Reading a minibinder interface on LptB

The target is the lipopolysaccharide export system ATP-binding protein LptB: MATLTAKNLAKAYKGRRVVEDVSLTVNSGEIVGLLGPNGAGKTTTFYMVVGIVPRDAGNIIIDDEDISLLPLHARARRGIGYLPQEASIFRRLSVFDNLMAVLQIRDDLTAEQREDRANELMEEFHIEHLRDSMGQALSGGERRRVEIARALAANPKFILLDEPFAGVDPISVIDIKRIIEHLRDSGSAC

The starting design is a 66-residue minibinder: MKELIKRLKKIFDKYPYAKEQGLPQFSYSELIKLLESAGEKAEDLLESIADNAKMDNKKYKKINEQ

Modelled complex:
């Protein structure tokens, strides 16, 4: 069980205070999404937690470690899974290779476990038929499934989704939501 | 392999906001590891990294300069 805490965050742009005093807590196994139109405060807060917007004040803490000054990639190693709105798939690699790219850098898995996990994720996201398809050949819904599966392959403690369904067909949105809810429920025993 | 690593460096030198943050799931050192293990797929991986770094840099620049 891990906790991500933002305390008293503040951010101003050219004297315009966008976030004044915002605190929040996310427990491990929870999935946080930035969905649809949001006020500038919510969007800026989300990006300060992710690490791509530097805060002016406050702290961002995972359990007992202050991560406020860490860049995105270092926060990822502390358990923050960030899925950007923009395409992040490796366009010239297959679906399988996209999943394996994340799994290969995990030191806690054997080669067999990495392949087993990739197959498990492809089955869970209903993309096994796309295993050998190139990222650039996928529809928006297919690409998003692969990208979310790839984010989960890192085994994050917290997953932060930036408008995950923008540009995704409605049937895929429903299906992806069901898959995420199922996986969250499976991990809720943590 | 030295040439691929030099090309990776050039990509991120061109995109300073993305260089600071890395790709969403990959640090710079992890991308080097991937390139070292990619074999015949190394060119395709590098081009995909370049595409993503450019896109991420544009986003991060916009966010931080608003």
């Amino acid at each position: 069980m891990a906790t991500l805490t933002a305390k008293n965050l503040a951010k101003a742009y050219k004297g315009r205070r966008v976030v004044e005093d915002v605190s929040l807590t996310v427990n491990s196994g929870e999935i946080v999404g930035l969905l649809g139109p949001n006020g500038a405060g919510k969007t800026t807060t989300f990006y300060m937690v992710v690490g791509i917007v530097p805060r002016d004040a406050g702290n961002i803490i995972i359990d007992d470690e202050d991560i406020s000054l860490l860049p995105l990639h270092a926060r990822a190693r502390r358990g923050i899974g960030y899925l950007p709105q923009e395409a992040s798939i490796f366009r010239r690699l297959s679906v399988f290779d996209n999943l394996m790219a994340v799994l290969q850098i995990r030191d806690d898995l054997t080669a067999e476990q990495r392949e087993d996990r990739a197959n498990e994720l492809m089955e869970e996201f209903h993309i096994e038929h796309l295993r050998d398809s190139m990222g650039q050949a996928l529809s928006g819904g297919e690409r998003r499934r692969v990208e979310i599966a790839r984010a989960l392959a890192a085994n994050p403690k917290f997953i932060l989704l930036d408008e995950p369904f923008a540009g995704v067909d409605p049937i895929s949105v429903i299906d992806i939501k069901r898959i995420i809810e199922h996986l969250r429920d499976s991990g809720s025993a943590c | 392999m030295k040439e691929l690593i030099k090309r990776l460096k050039k990509i991120f030198d061109k995109y300073p906001y993305a260089k600071e943050q890395g790709l969403p799931q990959f640090s710079y050192s992890e991308l080097i590891k991937l390139l070292e293990s990619a074999g015949e797929k190394a060119e395709d991986l590098l081009e995909s990294i370049a595409d993503n770094a450019k896109m991420d840099n544009k986003k991060y620049k916009k966010i931080n300069e608003q």

The site on the target combines hydrophobic residues such as Ile52, Phe90 and Ile105 with charged ones such as Glu86, Arg92 and Asp97, and with exposed loop backbone. All structures and binding changes here come from computation, not measurement. Each variant mutates the working design, the best binder so far, and is compared with it.

What happens with p.Lys41Met + p.Asp44Asn? Predicted binding is improved, and this becomes the working design. On the binder's last helix, position 41 trades a salt bridge with target Asp97 for hydrophobic contact with target Leu93. Binder Asn44 lies against target Arg92, as the aspartate did. Either mutation could be responsible.

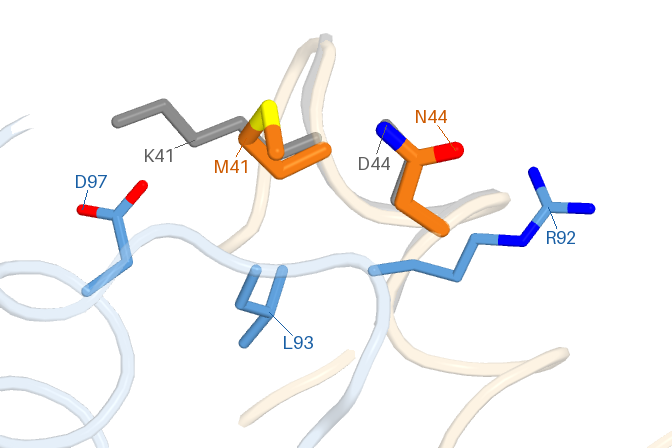
Mutations p.Lys41Met + p.Asp44Asn beside target Arg92, Leu93 and Asp97, with old side chains gray, new ones orange and target residues blue. The close-ups each come from a single predicted structure, whose polar contacts are dashed; the description keeps to bonds found in a majority of the models.

How does p.Met41Lys + p.Met55Ile fare? Predicted affinity rises, and both mutations are carried forward. Binder Lys41 regains its salt bridge to target Asp97, while the shorter Ile55 keeps contact with target Glu86 but leaves Ala87. Methionine at 41 is evidently dispensable, though the gain cannot be assigned to one change.

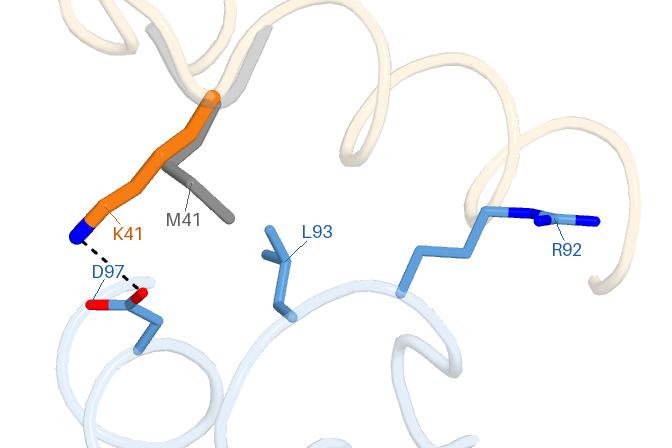
Mutation p.Met41Lys with target Arg92, Leu93 and Asp97.

What about p.Glu36Lys + p.Lys59Arg? This is expected to be a weaker binder. Binder position 36 has no lasting target contact either way. Binder Arg59 preserves the salt bridges to target Glu86 and Asp162 and hydrogen-bonds to target Tyr47 and Gln85, but stops packing against Tyr47. Lysine's slimmer tip may fit better.

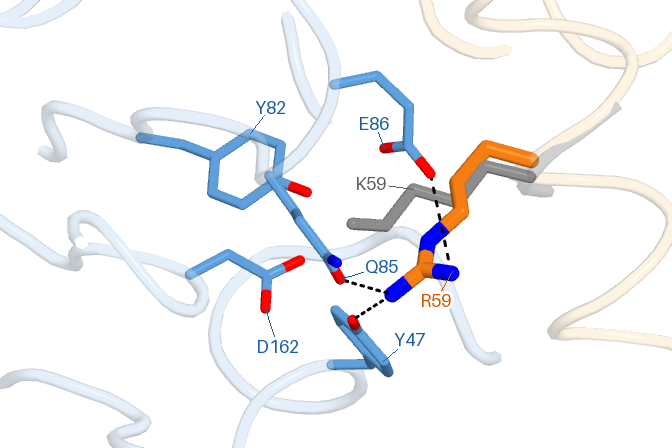
Mutation p.Lys59Arg among target Tyr47, Gln85, Glu86 and Asp162.

Where does p.Gln25Phe + p.Tyr60Phe lead? The modelled interface deteriorates. In the binder's loop, Phe25 retains the backbone hydrogen bond to target Arg77 and adds contact with target Arg150 and Ala151. Binder Phe60 still rests on target Ile52. These contacts leave the decline unexplained.

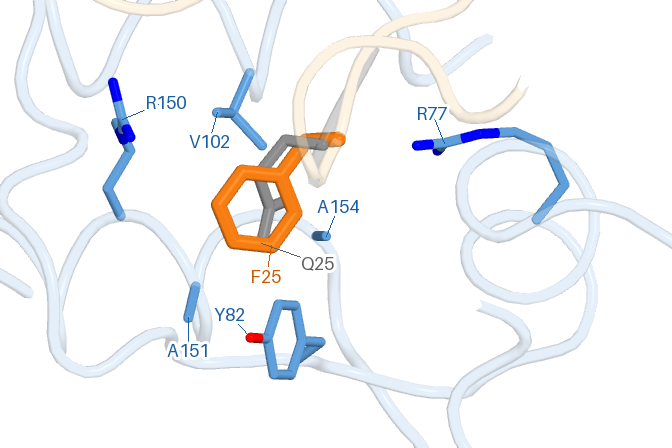
Mutation p.Gln25Phe near target Arg77, Arg150 and Ala151.

What does p.Glu30Asp + p.Asp56Met do? Predicted binding is essentially unchanged, so the working design stays. The shorter Asp30 on the binder's third helix still touches target Ile105 but loses the salt bridge to target Arg77. Binder Met56 newly reaches target Pro84. The effects may cancel, or both may be small.

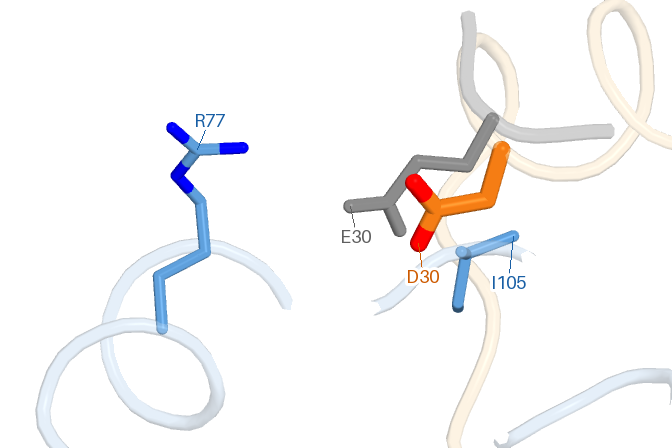
Mutation p.Glu30Asp with target Arg77 and Ile105.

And p.Gln25Met + p.Lys59Arg? It comes out behind in the prediction. Binder Met25 adds contact with target Val102, Arg150 and Ala151, while Arg59 again swaps packing on target Tyr47 for a hydrogen bond. Both recurring changes, a hydrophobe at 25 and arginine at 59, are suspects, but neither is isolated.

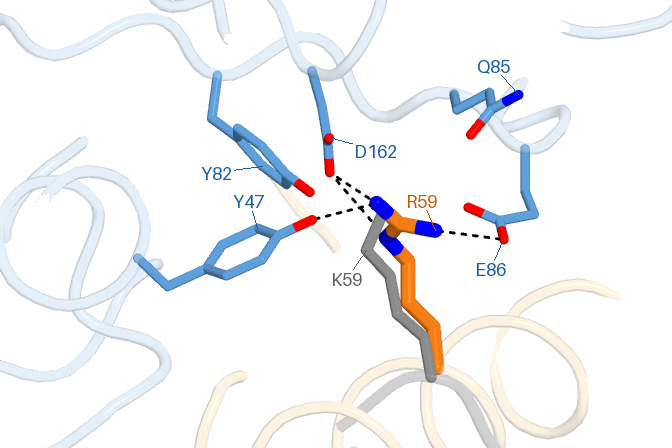
Mutation p.Lys59Arg beside target Tyr47, Glu86 and Asp162.

What follows from p.Gln21Asn + p.Ser48Asp? Predicted affinity falls. Binder Gln21, on the second helix, hydrogen-bonds to the backbone of target Gly51 and Leu72; the shorter asparagine holds only Leu72. Binder Asp48 keeps serine's bonds to the backbone of target Arg91 and Arg92 and adds a salt bridge to Arg92. Lost reach at 21 is the more visible cost.

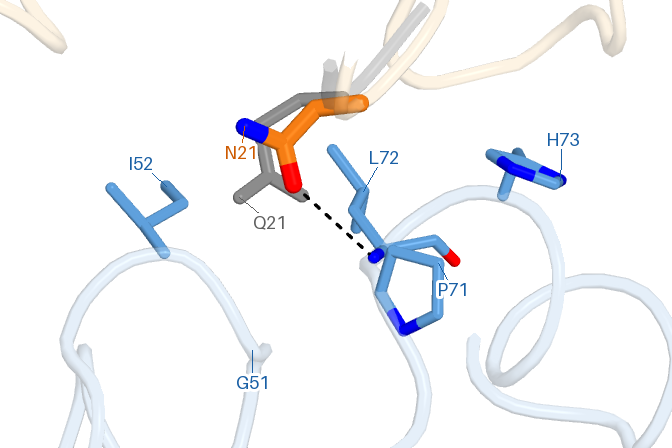
Mutation p.Gln21Asn with target Gly51, Ile52, Pro71, Leu72 and His73.

How does the binder respond to p.Glu47Arg + p.Asn52Asp? Predicted binding is sharply reduced, and the variant cannot be placed reliably, so its contacts are unknown. Binder Glu47 had paired with target Arg92, which arginine could repel. Binder Asn52 had hydrogen-bonded to the backbone of target Ser88 and Ile89, and aspartate lacks its amide donor.

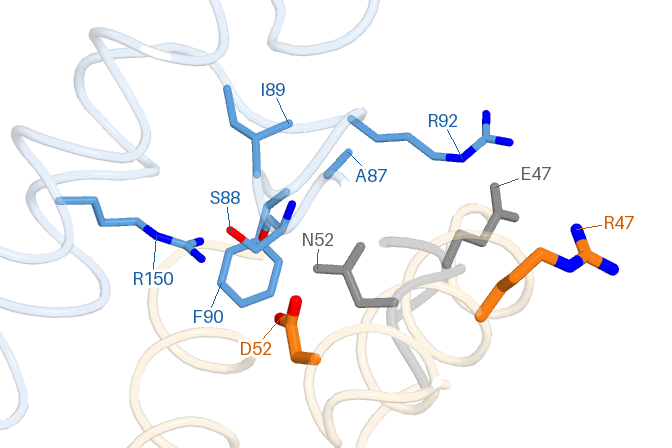
Mutations p.Glu47Arg + p.Asn52Asp, overlaid on the earlier design's pose, with target Ser88, Ile89 and Arg92.

What comes of p.Gly22Asn + p.Asn52Met? The modelled interface deteriorates. Asn22 in the binder's loop makes fuller contact with target His73. Binder Met52 lies against target Ser88 and Phe90 but gives up asparagine's hydrogen bonds, suggesting that packing is a poor substitute here.

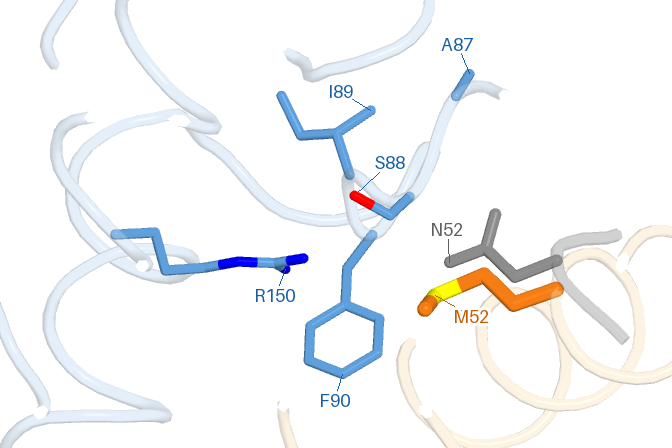
Mutation p.Asn52Met beside target Ser88, Ile89 and Phe90.

What is the effect of p.Phe26Tyr + p.Tyr60Gln? This is expected to be a much weaker binder. Binder Phe26 nestles among target Phe90, Ala101, Val102 and Ile105, whereas tyrosine only grazes the surface, perhaps because its hydroxyl is hard to bury. Binder Gln60 also loses most of the ring's contact with target Ile52.

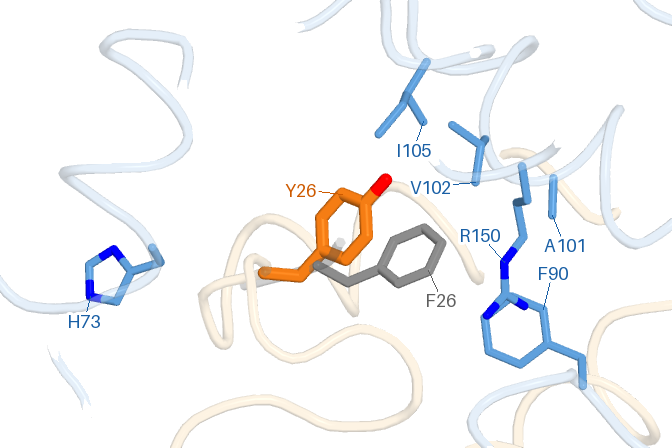
Mutation p.Phe26Tyr with target Phe90, Ala101, Val102 and Ile105.

How about p.Leu23Phe + p.Asn64Phe? Predicted affinity falls steeply. Despite its size, Phe23 in the binder's loop scarcely meets target Phe90, which leucine packed against. Near the binder's end, Phe64 cannot replace asparagine's hydrogen bond to the backbone of target Ile52 and finds no lasting contact.

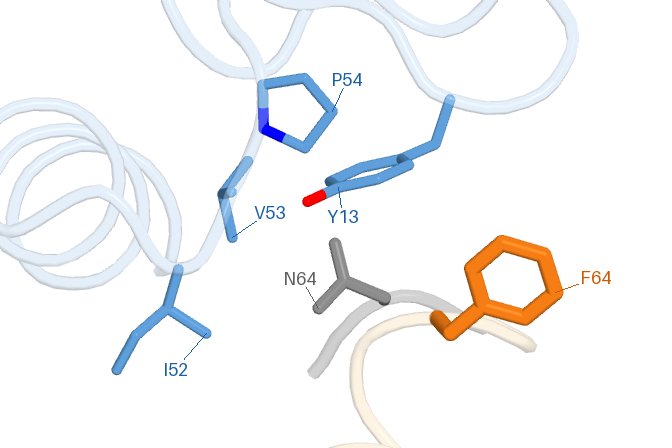
Mutation p.Asn64Phe near target Tyr13, Ile52, Val53 and Pro54.

Where does p.Glu20Leu + p.Glu65Leu stand? It comes out behind in the prediction. Both binder glutamates are peripheral, brushing target Pro71 and His73 from position 20 and Lys14 from 65, and the leucines gain nothing. Neighbouring binder Gln21 loses its bond to target Gly51, so the effect may be indirect.

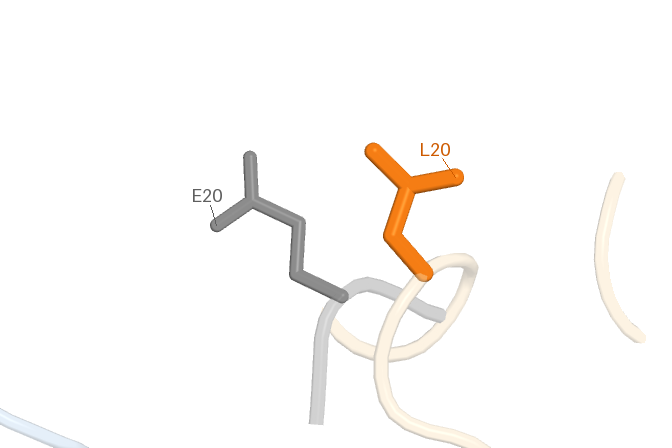
Mutation p.Glu20Leu, with no target residue near enough to draw.

What happens with p.Glu30Gln + p.Asn52Tyr? The modelled interface deteriorates badly. Neutral Gln30 in the binder stays on target Ile105 without the salt bridge to Arg77. Binder Tyr52 touches target Ser88 but loses the backbone hydrogen bonds. Since the bridge was lost earlier with no net cost, position 52 is the likelier cause.

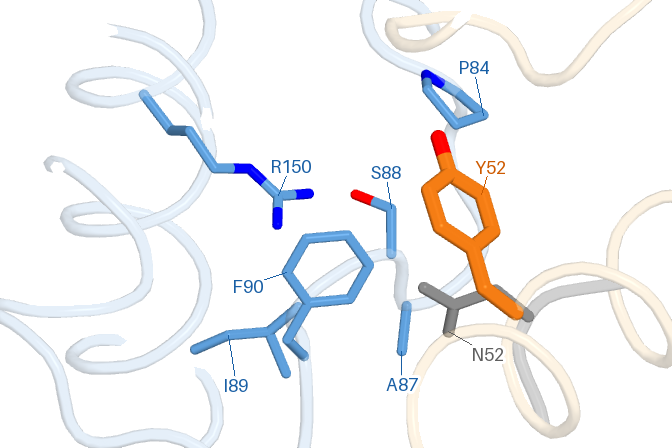
Mutation p.Asn52Tyr among target Ser88, Ile89 and Phe90.

How does p.Leu23Tyr + p.Lys41Ile compare? Predicted binding is greatly reduced. Binder Tyr23 still contacts target Phe90, and Ile41 touches target Leu93 and Asp97 without a salt bridge. An improved variant also lacked that bridge, so a ring at 23 or branching at 41 may be responsible. The contacts hardly explain so large a drop.

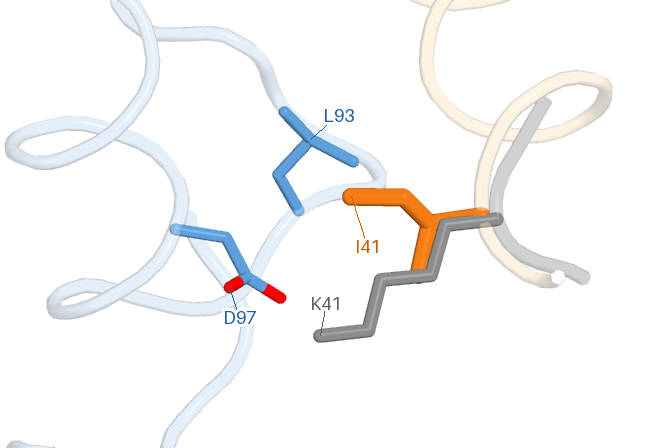
Mutation p.Lys41Ile with target Leu93 and Asp97.

What does p.Leu34Asp + p.Asn64Gln bring? Predicted affinity falls a long way, and the binder shifts position. Binder Leu34 had covered target Ala101, Gln104 and Ile105, a largely nonpolar patch that probably disfavors a charge, and aspartate disengages. Binder Gln64 keeps an amide but loses the bond to target Ile52.

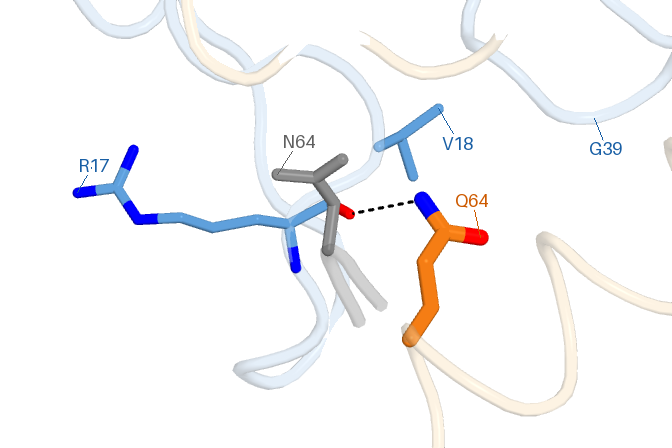
Mutation p.Asn64Gln, with the old binder overlaid on the new pose, near target Arg17, Val18 and Gly39.

And what of p.Gln21Val + p.Asn52Ser? It comes out far behind in the prediction. Binder Val21 retains only contact with target Ile52, while binder Ser52 merely skims target Ser88, Ile89 and Phe90. Both sites lose their hydrogen bonds to target backbone, plausibly because each needs an amide of suitable length.

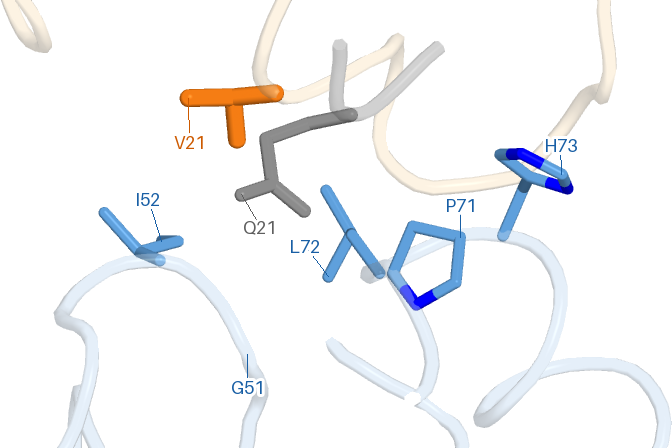
Mutation p.Gln21Val with target Gly51, Ile52, Leu72 and His73.

What results from p.Glu30Leu + p.Glu47Asn? A much weaker binder is expected. Binder Leu30 and Asn47 still touch target Ile105 and Arg92 respectively, but the salt bridges to target Arg77 and Arg92 disappear. Removing both acids probably spoils the charge match with these arginines.

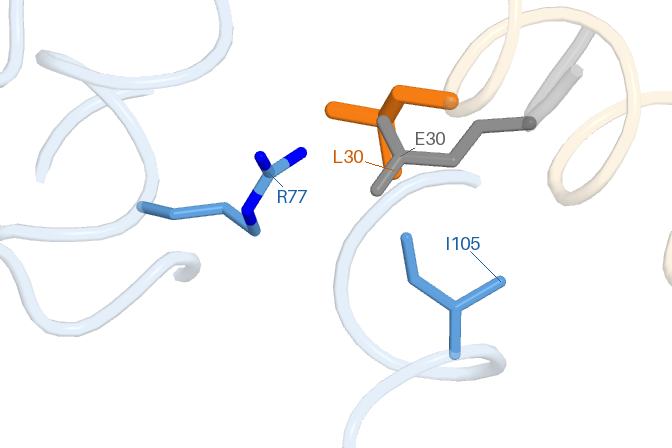
Mutation p.Glu30Leu beside target Arg77 and Ile105.

How does p.Gln25Asp + p.Asn44Asp turn out? Predicted binding is strongly reduced. Binder Asp25 keeps the backbone bond to target Arg77, and Asp44 still touches target Arg92, yet neither forms a salt bridge. The contacts offer no clear explanation, though an unpaired charge at 25 could be costly to shield from water.

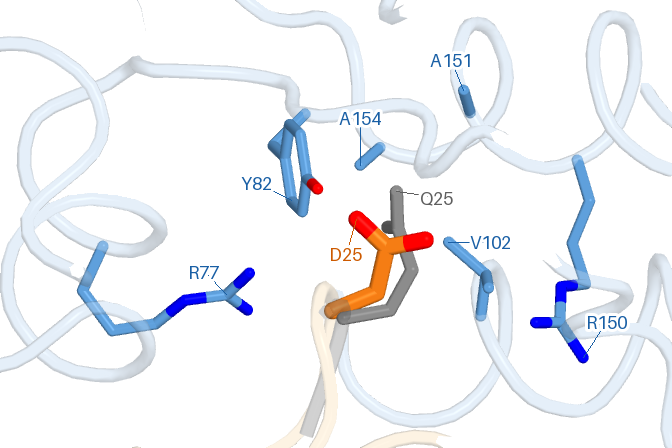
Mutation p.Gln25Asp near target Arg77, Val102 and Arg150.

The best design overall differs from the start by p.Asp44Asn + p.Met55Ile. It is predicted to bind far better, with a confidently modelled interface.

Its sequence is: MKELIKRLKKIFDKYPYAKEQGLPQFSYSELIKLLESAGEKAENLLESIADNAKIDNKKYKKINEQ

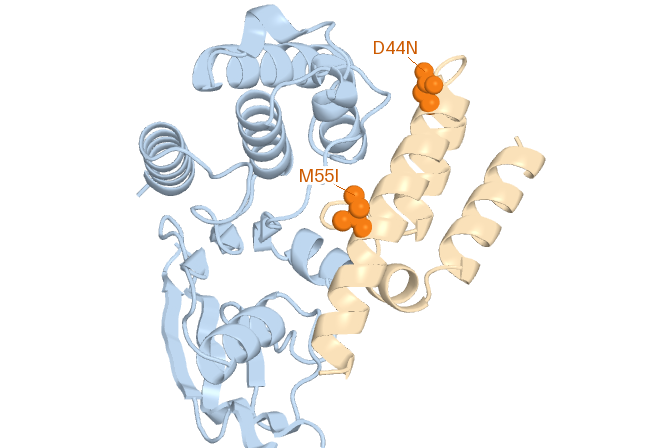
The final complex, with the target pale blue, the binder pale orange and side chains that differ from the start as orange spheres.

What does LptB want from a binder? Because mutations came in pairs, preferences at single positions remain inferences. The predictions favor amides that reach exposed target backbone: binder Gln21 for Gly51 and Leu72, Asn52 for Ser88 and Ile89, and Asn64 for Ile52. They favor binder Leu23, Phe26 and Leu34 on the hydrophobic surface around target Phe90, Ala101 and Ile105, and an aromatic ring at 60 against target Ile52.

Among charges, they favor binder Glu47 opposite target Arg92, Lys59 by target Glu86 and Asp162, and an acid at 30, while Lys41 suits target Asp97 without being essential. They also favor keeping binder Gln25 and combining Asn44 with Ile55. They argue against resizing or replacing the backbone-binding amides, putting rings at 23 or polar groups on the side chains at 26 and 34, and assuming that extra contact alone improves a design.